Engineer: An asparagine in a helix of our target, a DUF3427 domain-containing protein from Candidatus Binatus sp., hydrogen bonds to the backbone of an 88-residue minibinder.

The target is: MNLKSASEKLKVGEIYSRKSLREIFPTSDATLNTGVFRPKNYSSIWLFVTRKKAPNQPKYVDYLAGKTLHWQGQTSGKSDLMIVEHKSRDLELLLFYREEPKQYADSGFRYLGPVEYVTHNPGHPSSFTLRLKA

The starting binder is: QLVFPVKNLDDKDVDELRDYLFEQMNKSDFFKKLDDFDIDMYYDRDNGEYIIDLTDNSDDDDDELLELLERLFERHAREFLERWRRRQ

Structure prediction before any mutation:
């Protein structure tokens, strides 16, 4: 199955909001407002990550350190298997990252490009380690 | 946060409820007005609660949109769960 590459429409380092992404990808749906979005007709999964600490804890649980993303997945785990198997499924994992909700205009994120799965600790949510490819 | 006490939802029903709720949002075209909202949905099996977390990241104090979104989810989640309970 030859689905389109979403990364070809995106520029690494650019700021994207959900509004601007709907203009570029007009088949988006309401799941765009979640942390994990799967655009229709594209072989990709988009991760919208905001740096955060666990409640009442001093260390970050969602954060980027160099090229390594530490990220808590969906509490439901609904997309976990697709993320773990993204390479064998020929799925891009695309990272949209911000350090706080208001870092960029329009609640936007900086697009950092594709990441790949490294490992995870299963849970509710799973704790993923992902790595930027560039 | 919206909380719906419901015991013994299996994984299929949890998935169906989530899909149903987003389907209702898509029909309303309502989500296009809420670009500053983050939505998370999950079933807390230990406490028997379906949870919808809504986070408003906007600088605007637009309580009307937040209230409409909460009413949309509450209405449709309650309707789904009432039908589901009758089938048990």
């Amino acid at each position: 199955m030859n689905l389109k590459s979403a990364s070809e429409k995106l520029k690494v380092g650019e700021i994207y909001s959900r509004k601007s992404l709907r203009e570029i990808f007009p088949t988006s749906d309401a799941t765009l407002n979640t942390g994990v979005f799967r655009p229709k007709n594209y072989s990709s999964i988009w991760l919208f990550v905001t740096r955060k600490k666990a409640p009442n804890q001093p260390k970050y649980v969602d954060y980027l350190a160099g090229k390594t993303l530490h990220w808590q997945g969906q509490t439901s785990g609904k997309s976990d298997l697709m993320i773990v198997e993204h390479k064998s499924r020929d799925l891009e994992l695309l990272l949209f990252y911000r350090e706080e909700p208001k870092q960029y205009a329009d609640s936007g994120f900086r697009y950092l490009g594709p990441v790949e799965y490294v490992t995870h600790n299963p849970g509710h949510p799973s704790s993923f380690t992902l790595r930027l490819k560039a | 946060q919206l909380v719906f006490p419901v015991k013994n939802l299996d994984d299929k029903d949890v998935d169906e409820l989530r899909d149903y709720l987003f389907e209702q949002m898509n029909k309303s075209d309502f989500f296009k007005k809420l670009d500053d909202f983050d939505i998370d949905m999950y079933y807390d099996r230990d406490n028997g609660e379906y949870i919808i977390d809504l986070t408003d990241n906007s600088d605007d104090d637009d309580d009307e949109l937040l209230e409409l979104l909460e009413r949309l989810f509450e209405r449709h989640a309650r309707e789904f769960l009432e039908r589901w309970r009758r089938r048990q």

Analyst: That is target N33, which meets binder L34, F37 and I39. All structures and binding effects here come from a prediction model, with no laboratory measurement behind them. Each design edits the template, meaning the best binder so far.

Engineer: What does F22N/L34Q do? F22, in the binder's first helix, rests against target A30, T31 and T34, while loop residue L34 bonds to target N33 through its backbone.

Analyst: Predicted affinity decreases sharply. The model cannot place the binder reliably. Making two hydrophobic side chains polar may undermine packing, but their effects are not separated here.

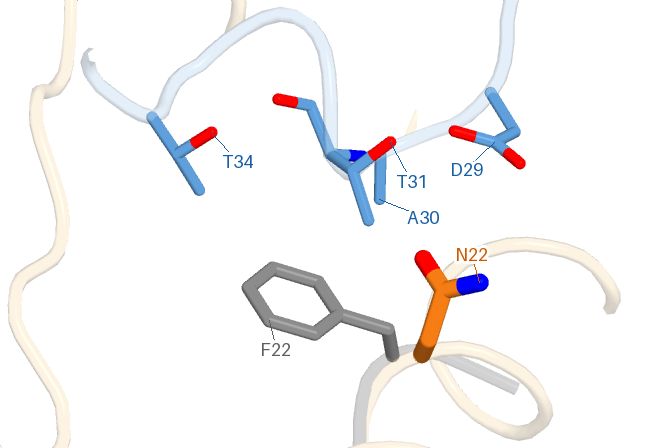
F22N overlaid on the template's pose, with the old side chain gray, the new one orange, and target D29, A30, T31 and T34 blue. Here and below, any dashes link polar atoms that lie close in one sampled model; only those that persist from model to model count as bonds in the text.

Engineer: And N57G, at a loop residue lying against target P101?

Analyst: A predicted loss. Glycine only grazes target P101, K102 and S107, so it probably gives up packing and may loosen the loop.

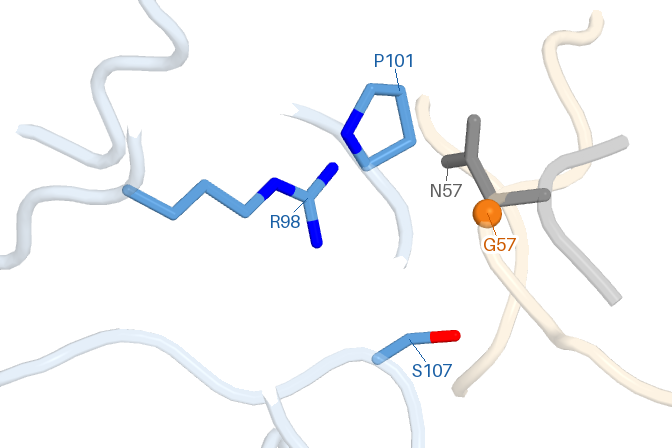
N57G beside target R98, P101 and S107.

Engineer: Take I39T/D59E. I39, in the second strand, touches target N33 and pairs with its backbone; loop residue D59 forms a salt bridge with target K102.

Analyst: By the model, this design is far less likely to bind. No dependable arrangement emerges. Polar threonine might unsettle the strand, though the longer acid could also contribute.

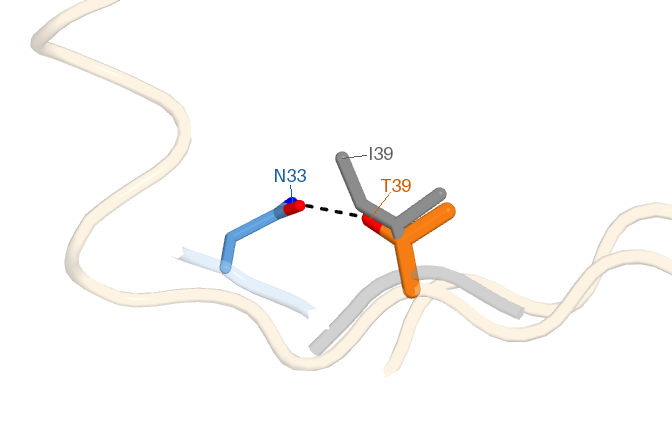
I39T with target N33.

Engineer: What about F37M? That strand residue bonds to target N33 through its backbone.

Analyst: The predicted loss is large, and the binder's placement becomes uncertain. Methionine can make the same backbone bond, so its flexible side chain may instead support the strand poorly.

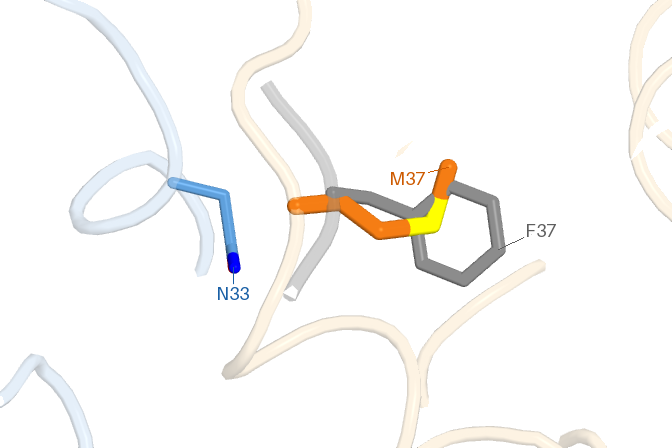
F37M next to target N33.

Engineer: How does N57Y fare, back at the contact with target P101?

Analyst: Predicted affinity decreases steeply, with no trustworthy complex to inspect. Since glycine also loses, this spot may suit a modest side chain, and tyrosine could crowd it.

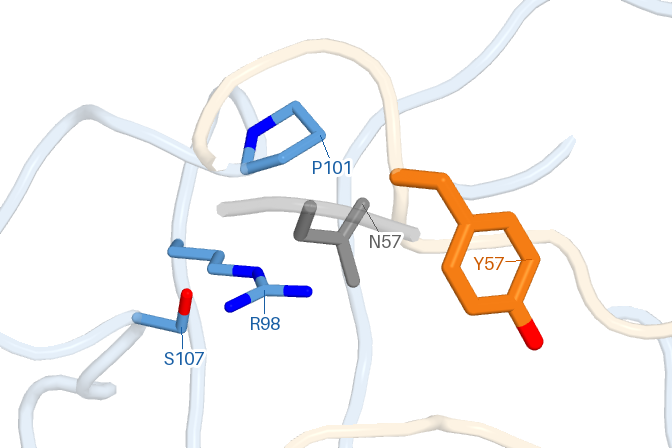
N57Y overlaid on the template's pose, near target R98, P101 and S107.

Engineer: And D36N? The loop aspartate hydrogen bonds to target S107.

Analyst: A large predicted gain, and this becomes the template. N36 only brushes target D106 and S107, while binder D11, V14 and D15 now engage target S76. Removing a negative charge near target D106 plausibly relieves repulsion and lets the binder settle differently.

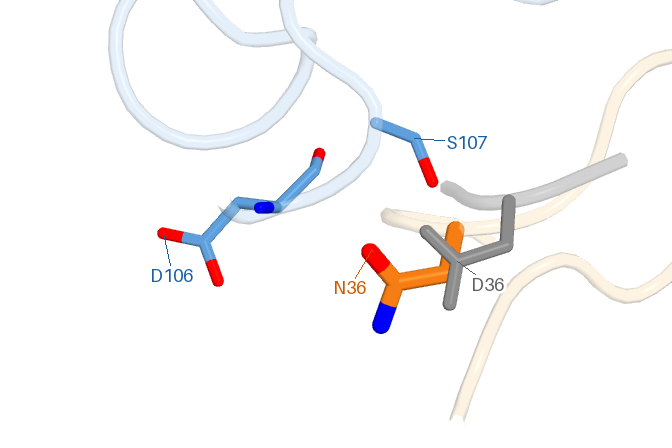
D36N beside target D106 and S107.

Engineer: What happens with R45Y, where the loop arginine leans on target H124?

Analyst: Predicted affinity increases, so the template now carries D36N/R45Y. Tyrosine keeps that contact and adds target T75, and binder N36 gains a hydrogen bond to target S107. The broad ring probably covers this patch better.

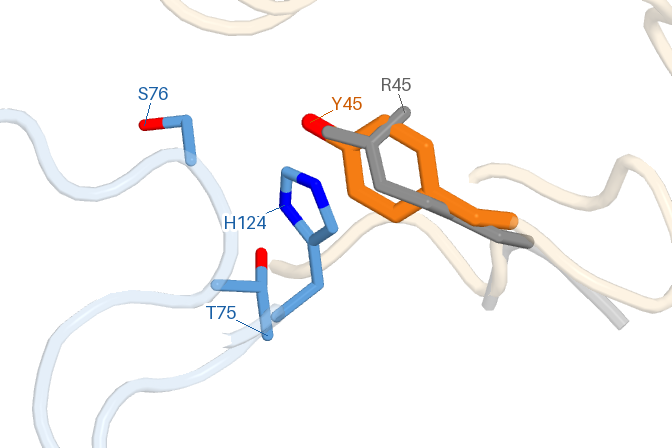
R45Y with target T75, S76 and H124.

Engineer: In this template, loop residue F31 touches target S28. What does F31Q do?

Analyst: Predicted affinity is essentially unchanged, and the template stays. Glutamine still touches target S28 and bonds to its backbone, while its own backbone bonds to target R22. These polar contacts may offset losing the ring.

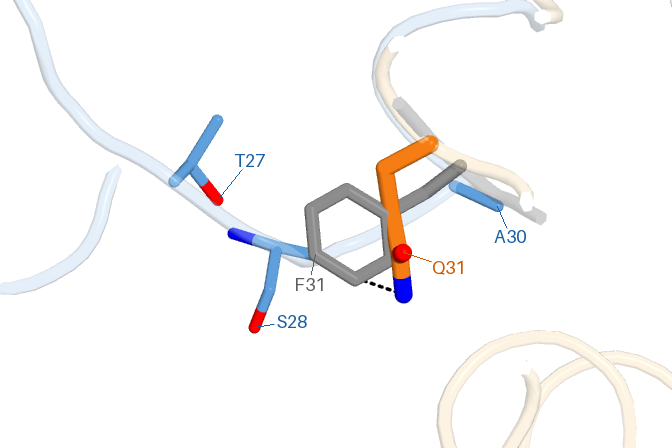
F31Q near target T27, S28 and A30.

Engineer: And D38E? This strand aspartate forms salt bridges with target R18 and R98.

Analyst: The model makes it much less likely to bind. Both bridges survive, but binder D11, V14 and D15 lose target S76. The extra methylene may shift the binder enough to pull its helix away, so conserving charge need not conserve fit.

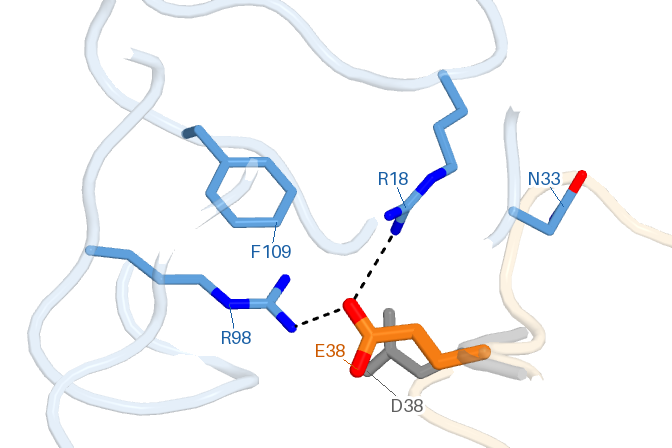
D38E among target R18, N33, R98 and F109.

Engineer: What about L34I? Leucine now rests against target N33 as well as making its backbone bond.

Analyst: No appreciable predicted change, so it is not adopted. Isoleucine preserves both interactions, as seems reasonable for a hydrophobic residue of the same size.

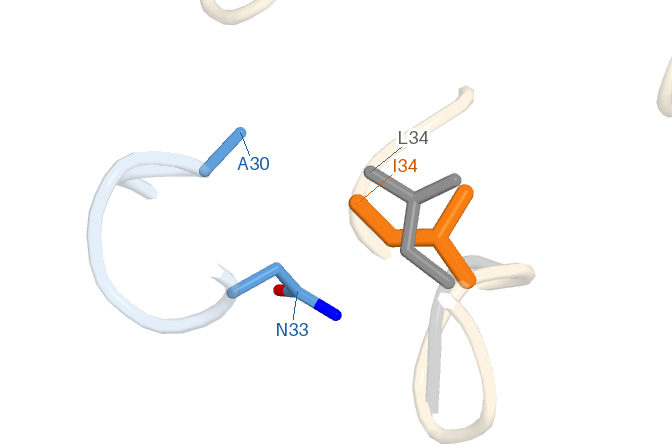
L34I beside target A30 and N33.

Engineer: Consider D11K/Y45M. Helix residue D11 touches target S76, and Y45 covers target T75 and H124.

Analyst: Predicted affinity decreases. Neither new residue holds a stable contact, and binder V14 and D15 also let go of target S76. The charge reversal, the missing ring or both could be responsible.

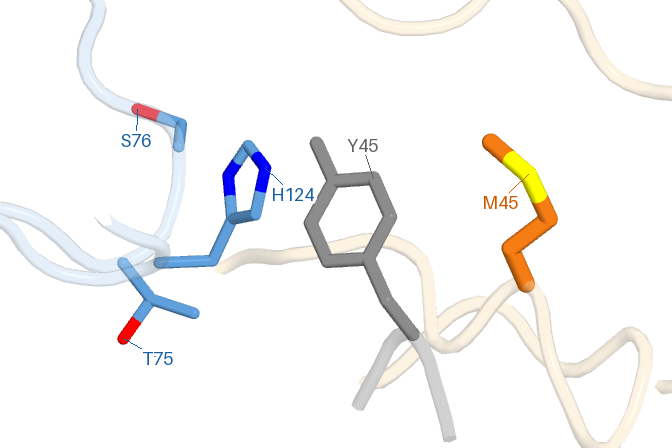
Y45M with target T75, S76 and H124.

Engineer: And L34Q alone, at the leucine that touches and bonds to target N33?

Analyst: It brings a large predicted loss. The backbone bond remains, but the packing against target N33 disappears, as does binder F31's contact with target S28. With isoleucine tolerated, the position appears to need a hydrophobic side chain.

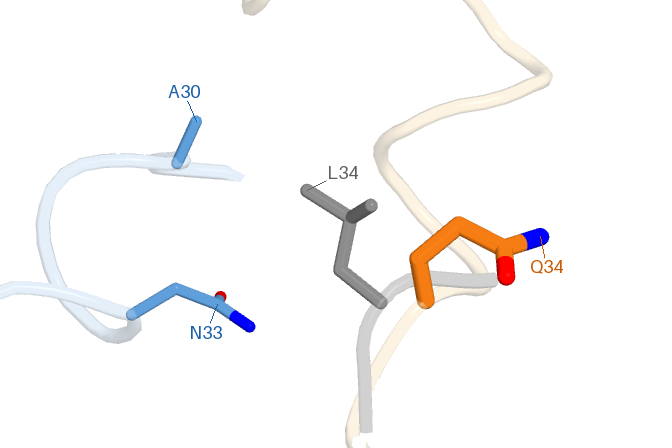
L34Q near target A30 and N33.

Engineer: What comes of L34I/Y42S? L34 meets target N33, and Y42, on the strand, lies against target T75.

Analyst: This design is more likely to bind, by the model, and both edits enter the template. Both positions keep their contacts. Because L34I alone is neutral, Y42S appears to supply the gain, by itself or in combination, though the contacts don't show why.

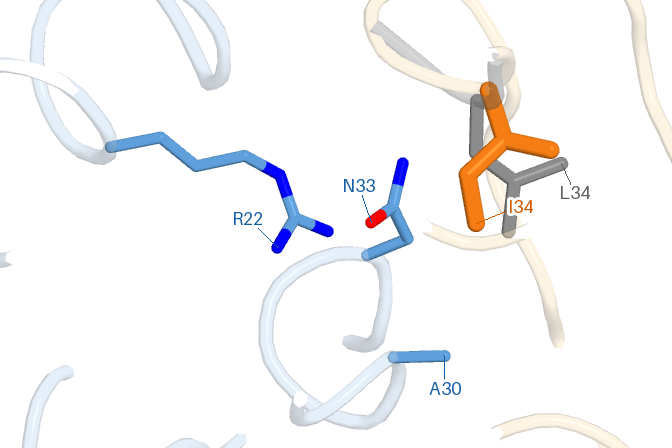
L34I with target R22, A30 and N33.

Engineer: How about F22L/D35L? F22 sits on target A30, T31 and T34; loop residue D35 touches target K19 and forms a salt bridge with target R22.

Analyst: The pair gives a predicted loss. L22 keeps the same neighbours. L35 touches target K19 and R22 and makes backbone bonds to target R22 and N33, but the salt bridge is gone. That, or the smaller side chain at binder position 22, may be the cost.

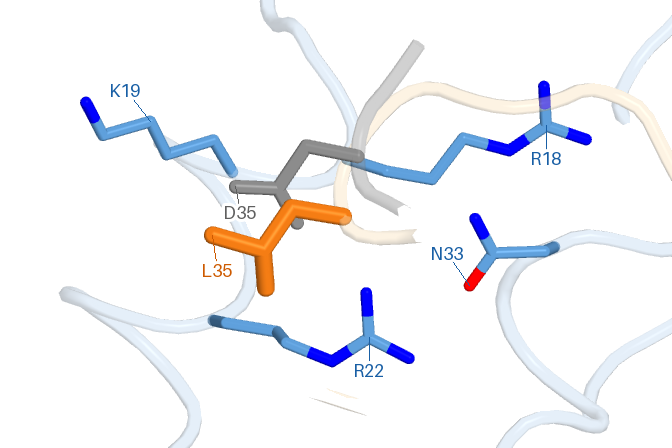
D35L among target R18, K19, R22 and N33.

Engineer: And F22L/N57G? F22 has those same partners, while N57 now only skims target R98, P101, K102 and S107.

Analyst: Binding is less likely, by the model. L22 retains the patch, and G57 bonds through its backbone to target S107. Glycine already loses on the starting binder, perhaps through flexibility, so leucine cannot be singled out.

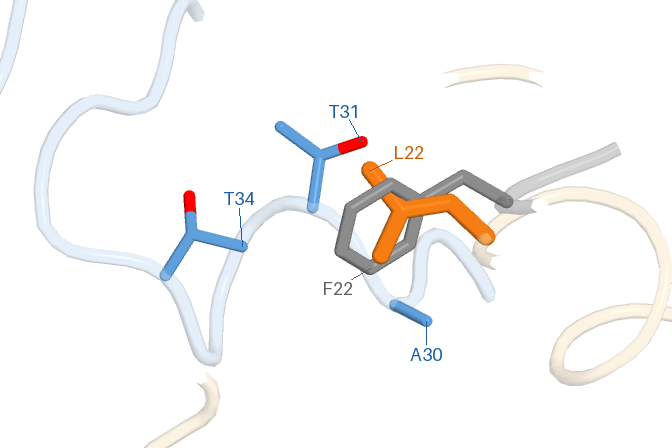
F22L against target A30, T31 and T34.

Engineer: What of D15S/N57G? Helix residue D15 bonds to target S76 and touches target K78, and N57 has those glancing contacts.

Analyst: Predicted affinity decreases. S15 keeps the bond but no longer reaches target K78, and G57 again bonds to target S107. New hydrogen bonds elsewhere do not rescue it. Glycine is a recurring suspect, although serine may contribute.

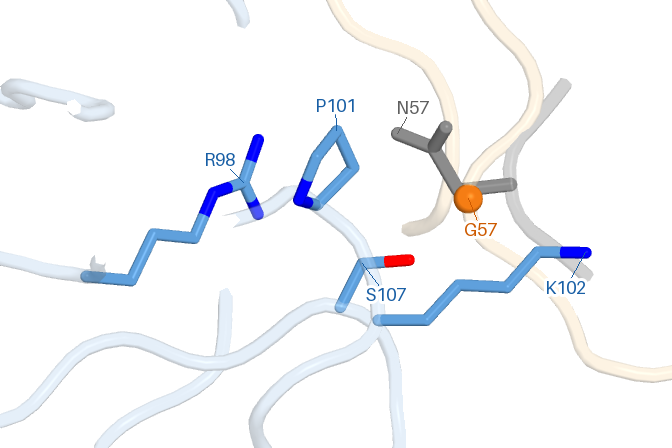
N57G near target R98, P101, K102 and S107.

Engineer: How does F31Q behave on this template, where the ring touches target S28 and A30?

Analyst: It is about as likely to bind, by the model, so F31 stays. Glutamine gives up target A30 and again bonds to target R22 and S28, apparently an even trade.

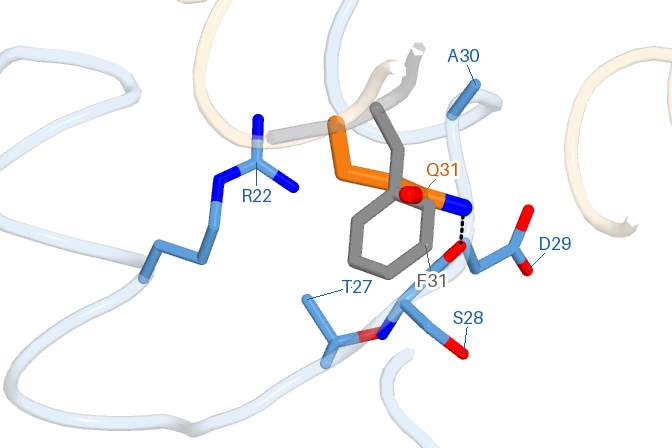
F31Q with target R22, T27, S28, D29 and A30.

Engineer: And R18E? The binder's own R18, on the first helix, lies near the similarly charged target K78.

Analyst: Predicted affinity holds level, and the edit is not kept. Glutamate does form a salt bridge with target K78, but competition from water may leave that pairing worth little.

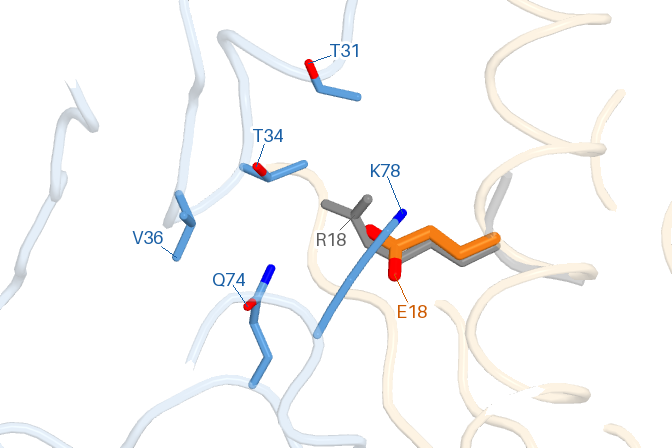
R18E near target T31, T34, V36, Q74 and K78.

Engineer: What does F37I do at the strand's backbone bond to target N33?

Analyst: The prediction hardly moves, leaving the template as it is. The bond persists, while binder I34 gains target A30 and binder I39 gains target T34. Branched isoleucine may support a strand better than methionine, though those two designs use different templates.

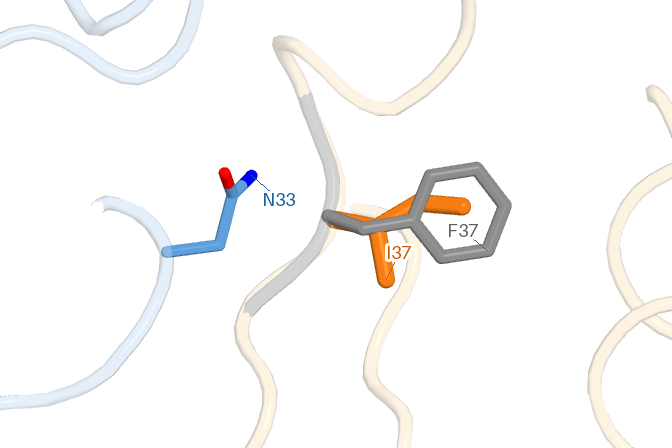
F37I beside target N33.

Engineer: Which design comes out best overall?

Analyst: The one carrying L34I/D36N/Y42S/R45Y, a large predicted gain over the start, with a confidently modelled interface.

Its sequence is: QLVFPVKNLDDKDVDELRDYLFEQMNKSDFFKKIDNFDIDMSYDYDNGEYIIDLTDNSDDDDDELLELLERLFERHAREFLERWRRRQ

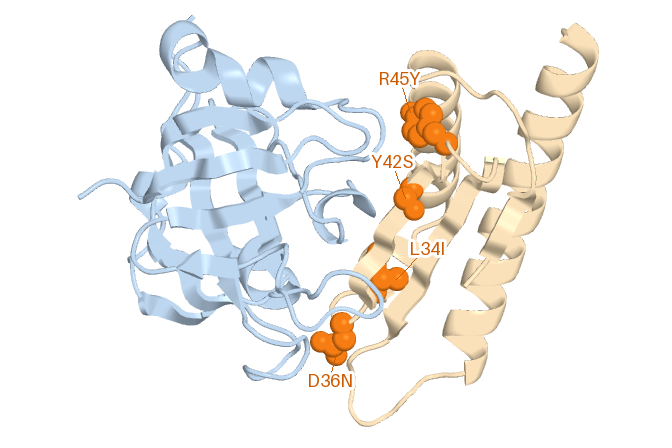
The whole final complex, with the target pale blue, the binder pale orange and side chains that differ from the start as orange spheres.

Engineer: So what does this target want from a binder?

Analyst: The predictions favor backbone bonds from binder positions 34, 37 and 39 to target N33, supported by hydrophobic side chains: leucine or isoleucine at 34, and phenylalanine or isoleucine at 37. They also favor a short acid at 38 for target R18 and R98, neutral asparagine at 36 near target D106, tyrosine at 45 against target T75 and H124, and serine at 42 alongside I34.

The best model keeps the first helix against target S76 and retains binder F22, D35 and I39, although edits to these appear only in pairs. Binder positions 18 and 31 tolerate the alternatives tried. The predictions argue against glutamine at 34, methionine at 37, glutamate at 38, and glycine or tyrosine at 57, and against assuming that an added hydrogen bond or salt bridge makes a better design.